# A minibinder on the surface loops of glutathione peroxidase

## The starting design

The starting design is a 67-residue minibinder whose second and third helices lie against loops of a glutathione peroxidase from Rhodobacterales.

Target sequence: MTMVGRRAVLVSLVAMLAGPIWGAEDAEMDFTFNSIDGAEIRLSDFIGKPVLVVNTASLCGFTYQYEQLQALHEAYDGKAVVLAIPSEDFGGQEYASEAEVKEFCSVNFGLTLPMTEITRVLGTDRHPFYDWAATQGIEPRWNFHKILIGPDGEIVREFPTPVRPDSPEITEAIESLIAQGYPGPA

Starting binder sequence: MLEELAEKLRKADPNDREGFAKLLDEFLIRAFEIAKGMPPEEAERLADRAYEIAQKLSRDYKERRKQ

Computed backbone of the complex, before any changes:
């Protein structure tokens, strides 16, 4: 009789210990894009590194920033991610197809940084990443708006269109996050 | 000069999409340059108004192209 009660207590303890610890094991940044080449870009793969997310447009007067974004990509290879998200939502300043965007970026800027397919960043049908950012009061206001995500997957800062990717404001923020490291969970 | 750019944008040719886009970006660039010379609260108000104007001009232009 006493052994049955002890086994029931042990079973209850195991069941309680096996209870859901949902927040601790879940990967942050559970957002996926299609790349401009048709592959998958999974933001949760970037946990542990800062990510500079930039909504872009090929027919915009700010396309000089593509060269600067590429320079960051090369300078921080393996340490930070620069992600370009093409969109026509601001002023309709994008090509109609991914092939045209890809050709423009390759021919004019030699881009090798990761780039998504043409994506909605405004409105009720915007990509879930931008819905998530909006719940935190962060919404792009024009082309080449930047959202800096820390290695823990949280938004650290945003930078408006005229802030250049190679400015100290951006480069020092990225370098500070790299230097801090990411203590867990690795 | 912001008023001059805005007036040009209101009258922009619906068939010159690229010209409209460049002029709209010029409007925003100039607004941000002016804001740099201002106290922070005043700069923020100007930037907010410039974004609102640019977004409205873009919507109005899109409507004119449908006609």
């Amino acid at each position: 009789m006493t052994m049955v009660g002890r086994r029931a207590v042990l079973v209850s303890l195991v069941a309680m210990l096996a209870g859901p610890i949902w927040g601790a094991e879940d990967a942050e940044m559970d957002f996926t894009f299609n790349s401009i080449d048709g592959a998958e870009i999974r933001l949760s793969d970037f946990i542990g590194k800062p990510v500079l997310v930039v909504n872009t447009a090929s027919l915009c007067g700010f396309t000089y920033q593509y060269e600067q974004l590429q320079a960051l990509h090369e300078a921080y290879d393996g340490k930070a991610v620069v992600l370009a998200i093409p969109s026509e939502d601001f002023g309709g300043q994008e090509y109609a197809s991914e092939a045209e965007v890809k050709e423009f970026c390759s021919v004019n800027f030699g881009l090798t940084l990761p780039m998504t397919e043409i994506t909605r960043v405004l409105g009720t049908d915007r990509h879930p990443f931008y819905d998530w950012a909006a719940t935190q009061g962060i919404e792009p206001r024009w082309n080449f708006h930047k959202i800096l995500i820390g290695p823990d997957g949280e938004i650290v800062r945003e930078f408006p269109t005229p802030v250049r990717p190679d400015s100290p404001e951006i480069t020092e923020a990225i370098e500070s996050l790299i230097a801090q490291g990411y203590p867990g969970p690795a | 000069m912001l008023e001059e750019l805005a007036e040009k944008l209101r009258k922009a040719d619906p068939n010159d999409r690229e010209g409209f886009a460049k002029l709209l970006d010029e409007f925003l660039i100039r607004a941000f340059e002016i804001a740099k010379g201002m106290p922070p609260e005043e700069a923020e108000r100007l930037a907010d108004r410039a974004y609102e104007i640019a977004q409205k001009l873009s919507r109005d232009y899109k409507e004119r192209r449908k006609q």

However plausible, the structures and binding effects described here are computed, not measured.

On binder helix 2, R17 and D25 hydrogen-bond to the backbones of target G92 and G61, respectively, while D25 and the A21 backbone both bond to target Q93. Binder L24 and L28 meet target W142, I29 meets target F62, and F32 rests on target P162. From helix 3, Y51 and A54 also touch W142, and D48 forms a salt bridge with target R141.

Each step modifies the template, meaning the best design so far.

## Helix 2 at target F62 and Q93

In step 1, D25K/I29T is predicted to leave binding about the same. K25 still lies against target G61 and F62 but lacks the aspartate's hydrogen bonds, and the shorter T29 only grazes F62. New contacts from binder Q55 and S58 to the target loop around G91 may offset these losses. The starting design remains the template.

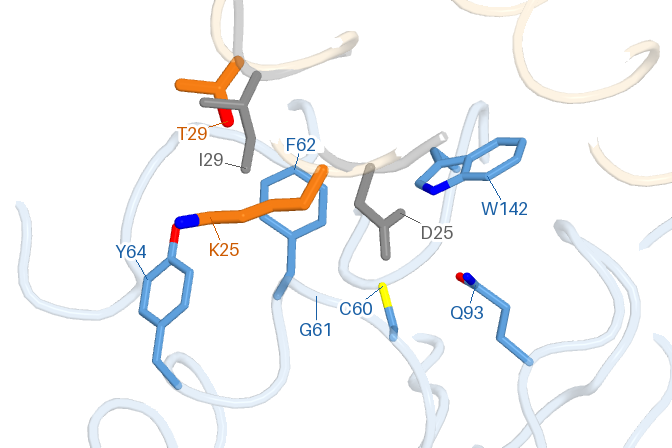
D25K/I29T near target G61, F62 and Q93, with old side chains in gray, new ones in orange and target residues in blue. Here and below, any dashes link polar atoms that lie close in one sampled model; the discussion ignores those that don't recur across predictions.

Step 2, M1E/A21G, makes little difference to predicted binding and is not kept. Neither residue at position 1 has a lasting target contact. G21 gives up packing against target Q93 but keeps the hydrogen bond, which comes from the binder backbone and needs no side chain.

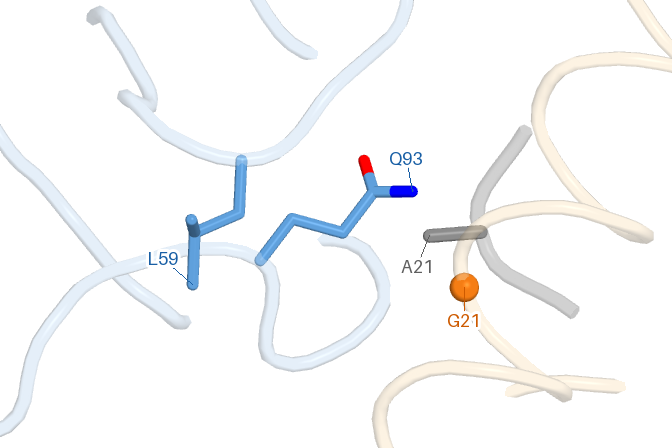
A21G beside target L59 and Q93.

## The face spanning target G61, W142 and P162

Step 3 combines R17P/A21G/L24A/Y51L and is predicted to improve binding. P17 loses the hydrogen bond to target G92, G21 keeps its bond to target Q93, and A24 still reaches target W142. On helix 3, L51 stays against target R141 but leaves W142. These reduced contacts do not explain the gain, and no single replacement can be credited. All four enter the template.

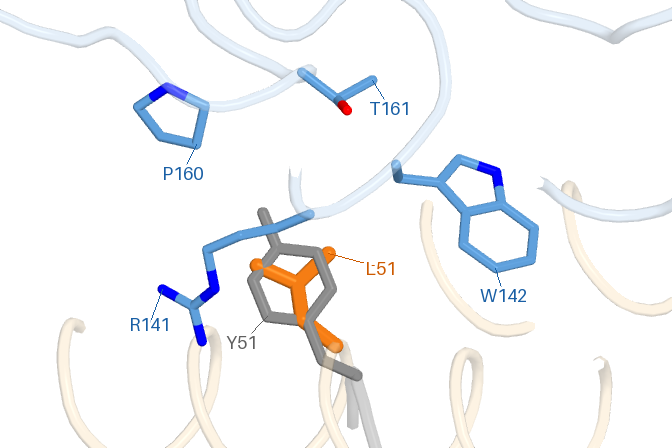
Y51L with target R141, W142, P160 and T161.

D25T, alone in step 4, is predicted to impair binding. The aspartate hydrogen-bonds to target Q93 and the G61 backbone, whereas threonine here only touches target C60. Losing those polar links probably accounts for the decline, and the template keeps D25.

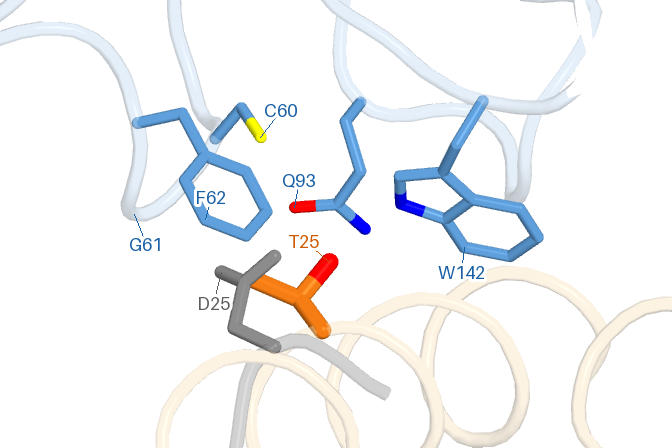
D25T beside target C60, G61, F62 and Q93.

Step 5 introduces F20W/L28Y on helix 2, a pair predicted to impair binding. In the template, F20 lies against target G91 and L28 against target W142. The variant cannot be placed reliably, so its contacts are unknown, although the larger rings may crowd these sites. Neither is kept.

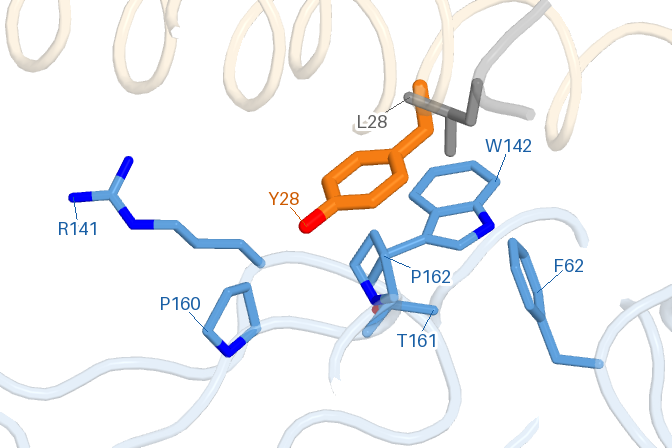
L28Y among target F62, W142 and P162.

In step 6, F32K/A54N is predicted to impair binding severely and is discarded. F32 on helix 2 covers target P162, and A54 on helix 3 sits against target W142. No dependable bound arrangement emerges for the variant. Charged or polar groups plausibly suit these ring surfaces poorly, since burying them costs their interactions with water.

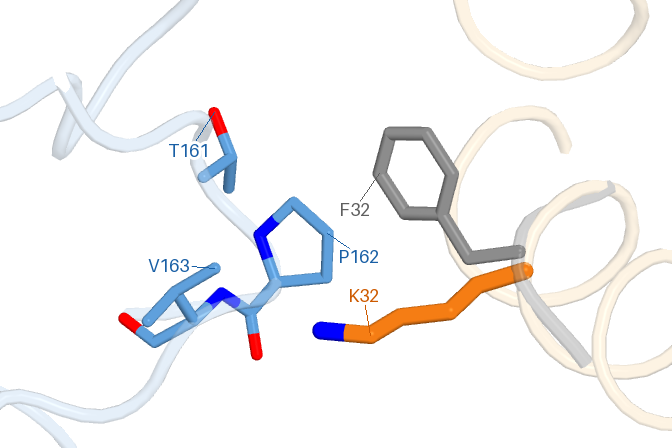
F32K, overlaid on the earlier design's pose, near target T161, P162 and V163.

Step 7 changes the same positions with F32L/A54G, which is also predicted to impair binding severely. The variant's placement is again uncertain, and the template stands. Leucine lacks the flat ring that covers target P162, while glycine removes the methyl group facing target W142 and tends to loosen helices. Avoiding polar side chains therefore seems insufficient, though either replacement could be responsible.

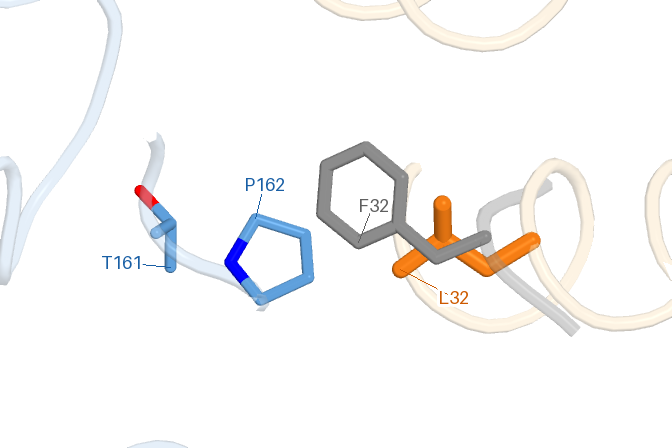
F32L beside target T161 and P162.

With D25T/L51F, step 8 is predicted to improve binding, and both replacements join the template. Where L51 meets only target R141, F51 also reaches W142 and P160. T25 now lies against target G61 and F62 and hydrogen-bonds to both backbones. Binder P17 gains contact with target L59, and F32 with target P160, while the bonds from positions 21 and 25 to target Q93 disappear. Because D25T alone is unfavorable in step 4, the gain appears to depend on F51, whose broad ring may seat the binder in a way that suits threonine.

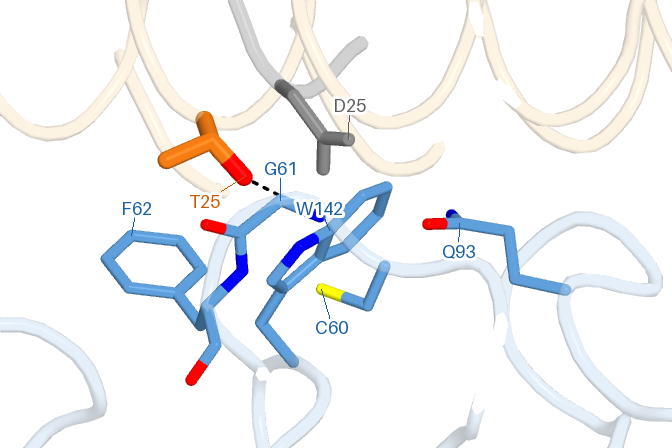
D25T with target G61, F62, Q93 and W142.

## The target's glycine-rich loop and the patch at P162

Step 9, P17R/K62M, is predicted to improve binding. The restored R17 keeps the contact with target L59 and hydrogen-bonds to the backbones of target G92 and E94. On helix 3, binder K62 only brushes target E88 and G92, whereas M62 settles against G91 and G92. Glycines leave the backbone accessible, which probably suits both arginine's hydrogen-bond donors and methionine's flexible nonpolar chain. The pair is carried forward.

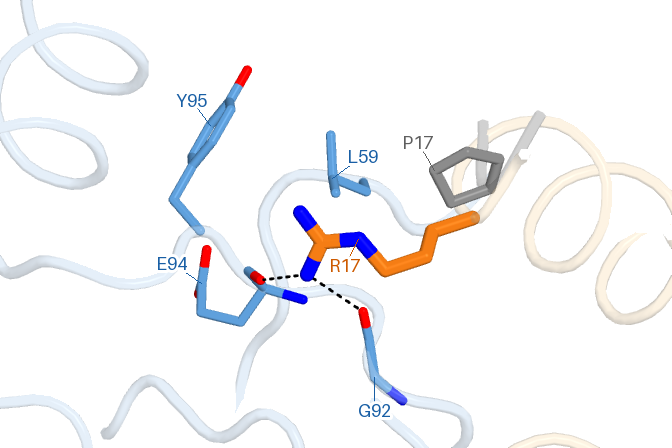
P17R near target L59, G92, E94 and Y95.

F32Y/S58V, in step 10, is predicted to impair binding sharply and is dropped. Y32 keeps target P162 but trades P160 for V163. On helix 3, V58 retains serine's contact with target W142 and adds G91, while binder M62 loses target G92. The contacts do not explain so large an effect, though the added hydroxyl or valine's branching may fit poorly.

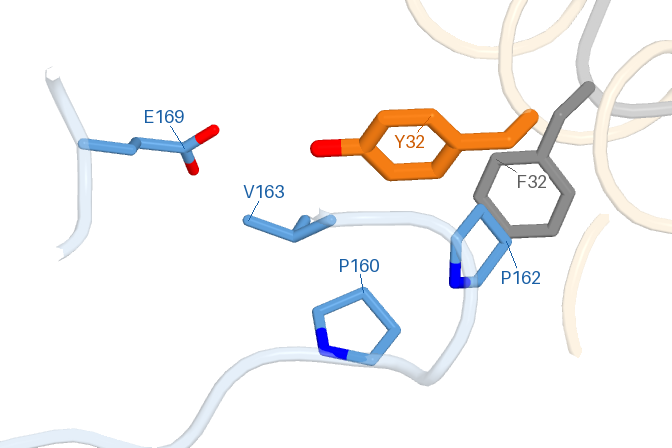
F32Y with target P160, P162 and V163.

## The binder's N-terminus

In step 11, M1G is predicted to improve binding and becomes part of the template. Neither methionine nor glycine touches the target consistently, so the interface offers no explanation.

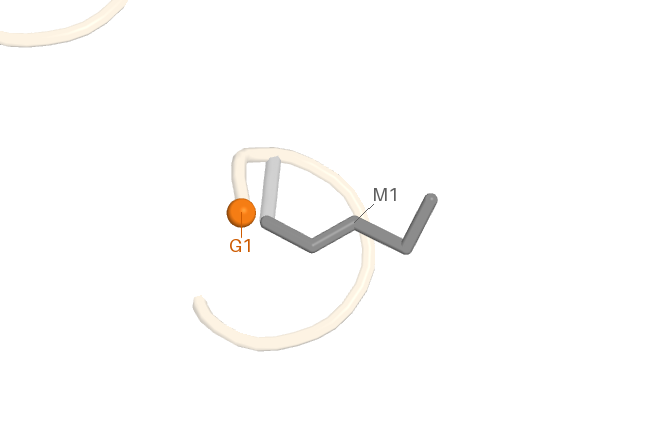
M1G, with no target residue close enough to be drawn.

## Helix 3 at target R141

Step 12 pairs E18N/Q55N and is predicted to impair binding. Position 18 on helix 2 skims target L59 either way. N55 preserves glutamine's hydrogen bond to the target R141 backbone and adds contacts with target F90 and W142. The shorter side chain may hold that bond in poorer geometry, but the cause is unresolved. The template is unchanged.

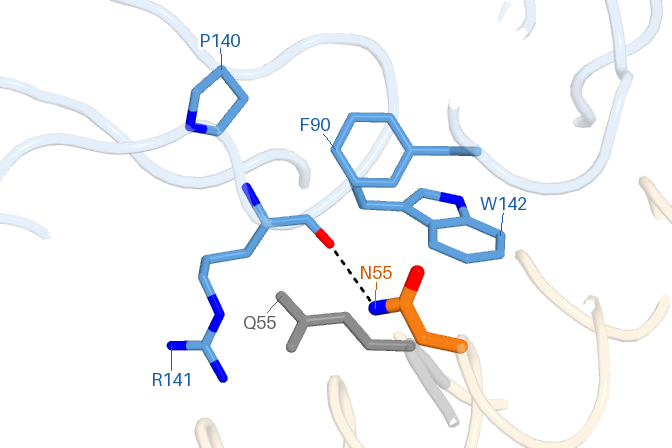
Q55N among target F90, R141 and W142.

Q55E, the only replacement in step 13, is likewise predicted to impair binding. E55 forms a salt bridge with target R141 but loses the bond to its backbone. Binder D48 also loses a backbone hydrogen bond to R141, and F51 leaves target T161. Glutamate lacks glutamine's hydrogen-bond donor, and the new charge pair apparently does not compensate. Q55 stays.

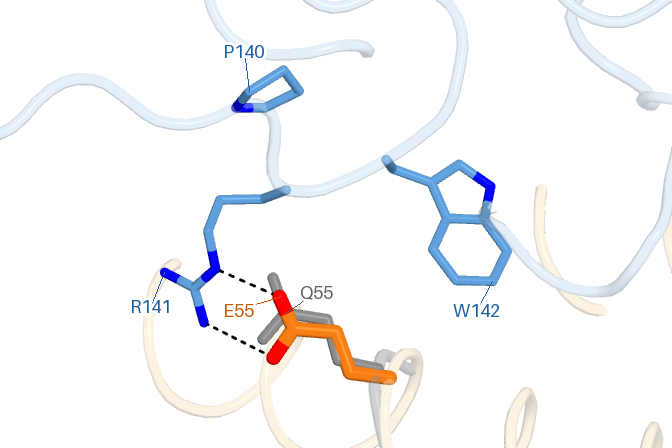
Q55E beside target P140, R141 and W142.

## Contacts around target G61 and W142

Step 14, G21T/T25F/A54I/S58F, is predicted to impair binding greatly and is not adopted. In the template, G21 lightly touches target L59, G61 and Q93, T25 and S58 bond to the backbones of target G61 and G91, respectively, and A54 abuts target W142. The variant has no trustworthy placement. Every replacement adds bulk and two remove hydrogen-bonding hydroxyls, so together they may hold the helices away from the loops.

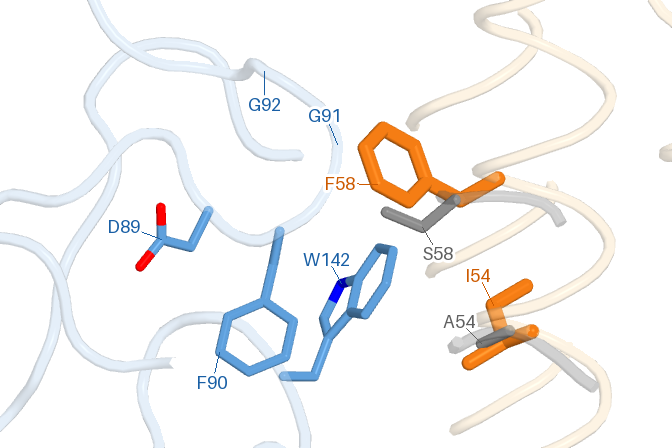
A54I/S58F near target F90, G91 and W142.

In step 15, K11N/T25D is predicted to impair binding strongly, leaving the template as it is. Position 11 on helix 1 has no persistent target contact before or after. D25 keeps threonine's contacts with target G61 and F62, but binder R17 loses target L59 and L28 loses target F62. A charge at 25 may fit poorly once F51 is present, although an effect of K11N cannot be excluded.

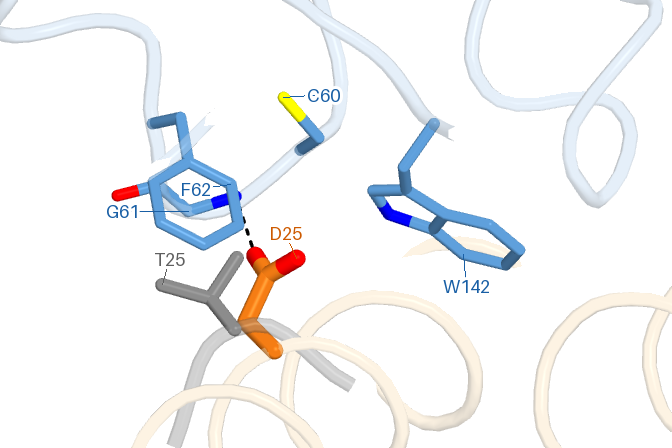
T25D with target C60, G61, F62 and W142.

## The assembled interface

The best design is the template from step 11, which carries M1G/A21G/L24A/D25T/Y51F/K62M and is predicted to bind far better than the start.

Final binder sequence: GLEELAEKLRKADPNDREGFGKLATEFLIRAFEIAKGMPPEEAERLADRAFEIAQKLSRDYMERRKQ

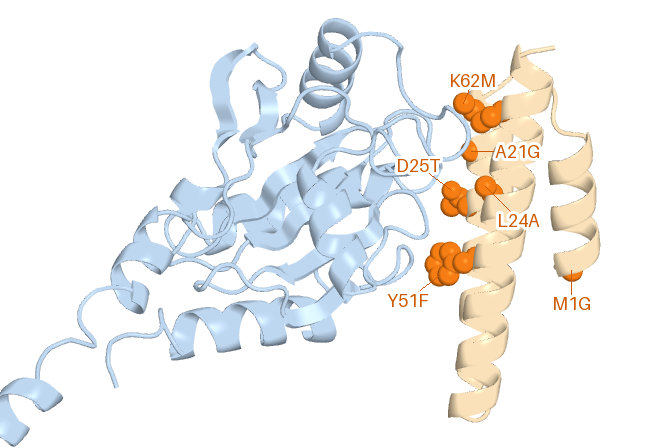
The final complex, with the target in pale blue, the binder in pale orange and side chains that differ from the start as orange spheres.

The predictions favor a largely nonpolar cradle for target W142, built from binder A24, L28, F51, A54 and S58. Beside it, aliphatic L28 and I29 cover target F62, and the F32 ring covers target P162. Binder F20 and M62 lie against target G91.

The favored polar contacts mostly address the target backbone: R17 to G92 and E94, T25 to G61, Q55 to R141, and S58 to G91. Acidic D48 pairs with the charge of target R141. Threonine at 25 is favored alongside F51, but not L51.

The predictions argue against glutamate at 55 and, less directly, asparagine there. They also disfavor replacing F32 or A54, placing larger rings at 20 and 28, and adding bulk across 21, 25, 54 and 58, although these cautions rest on combined replacements whose individual effects are unknown.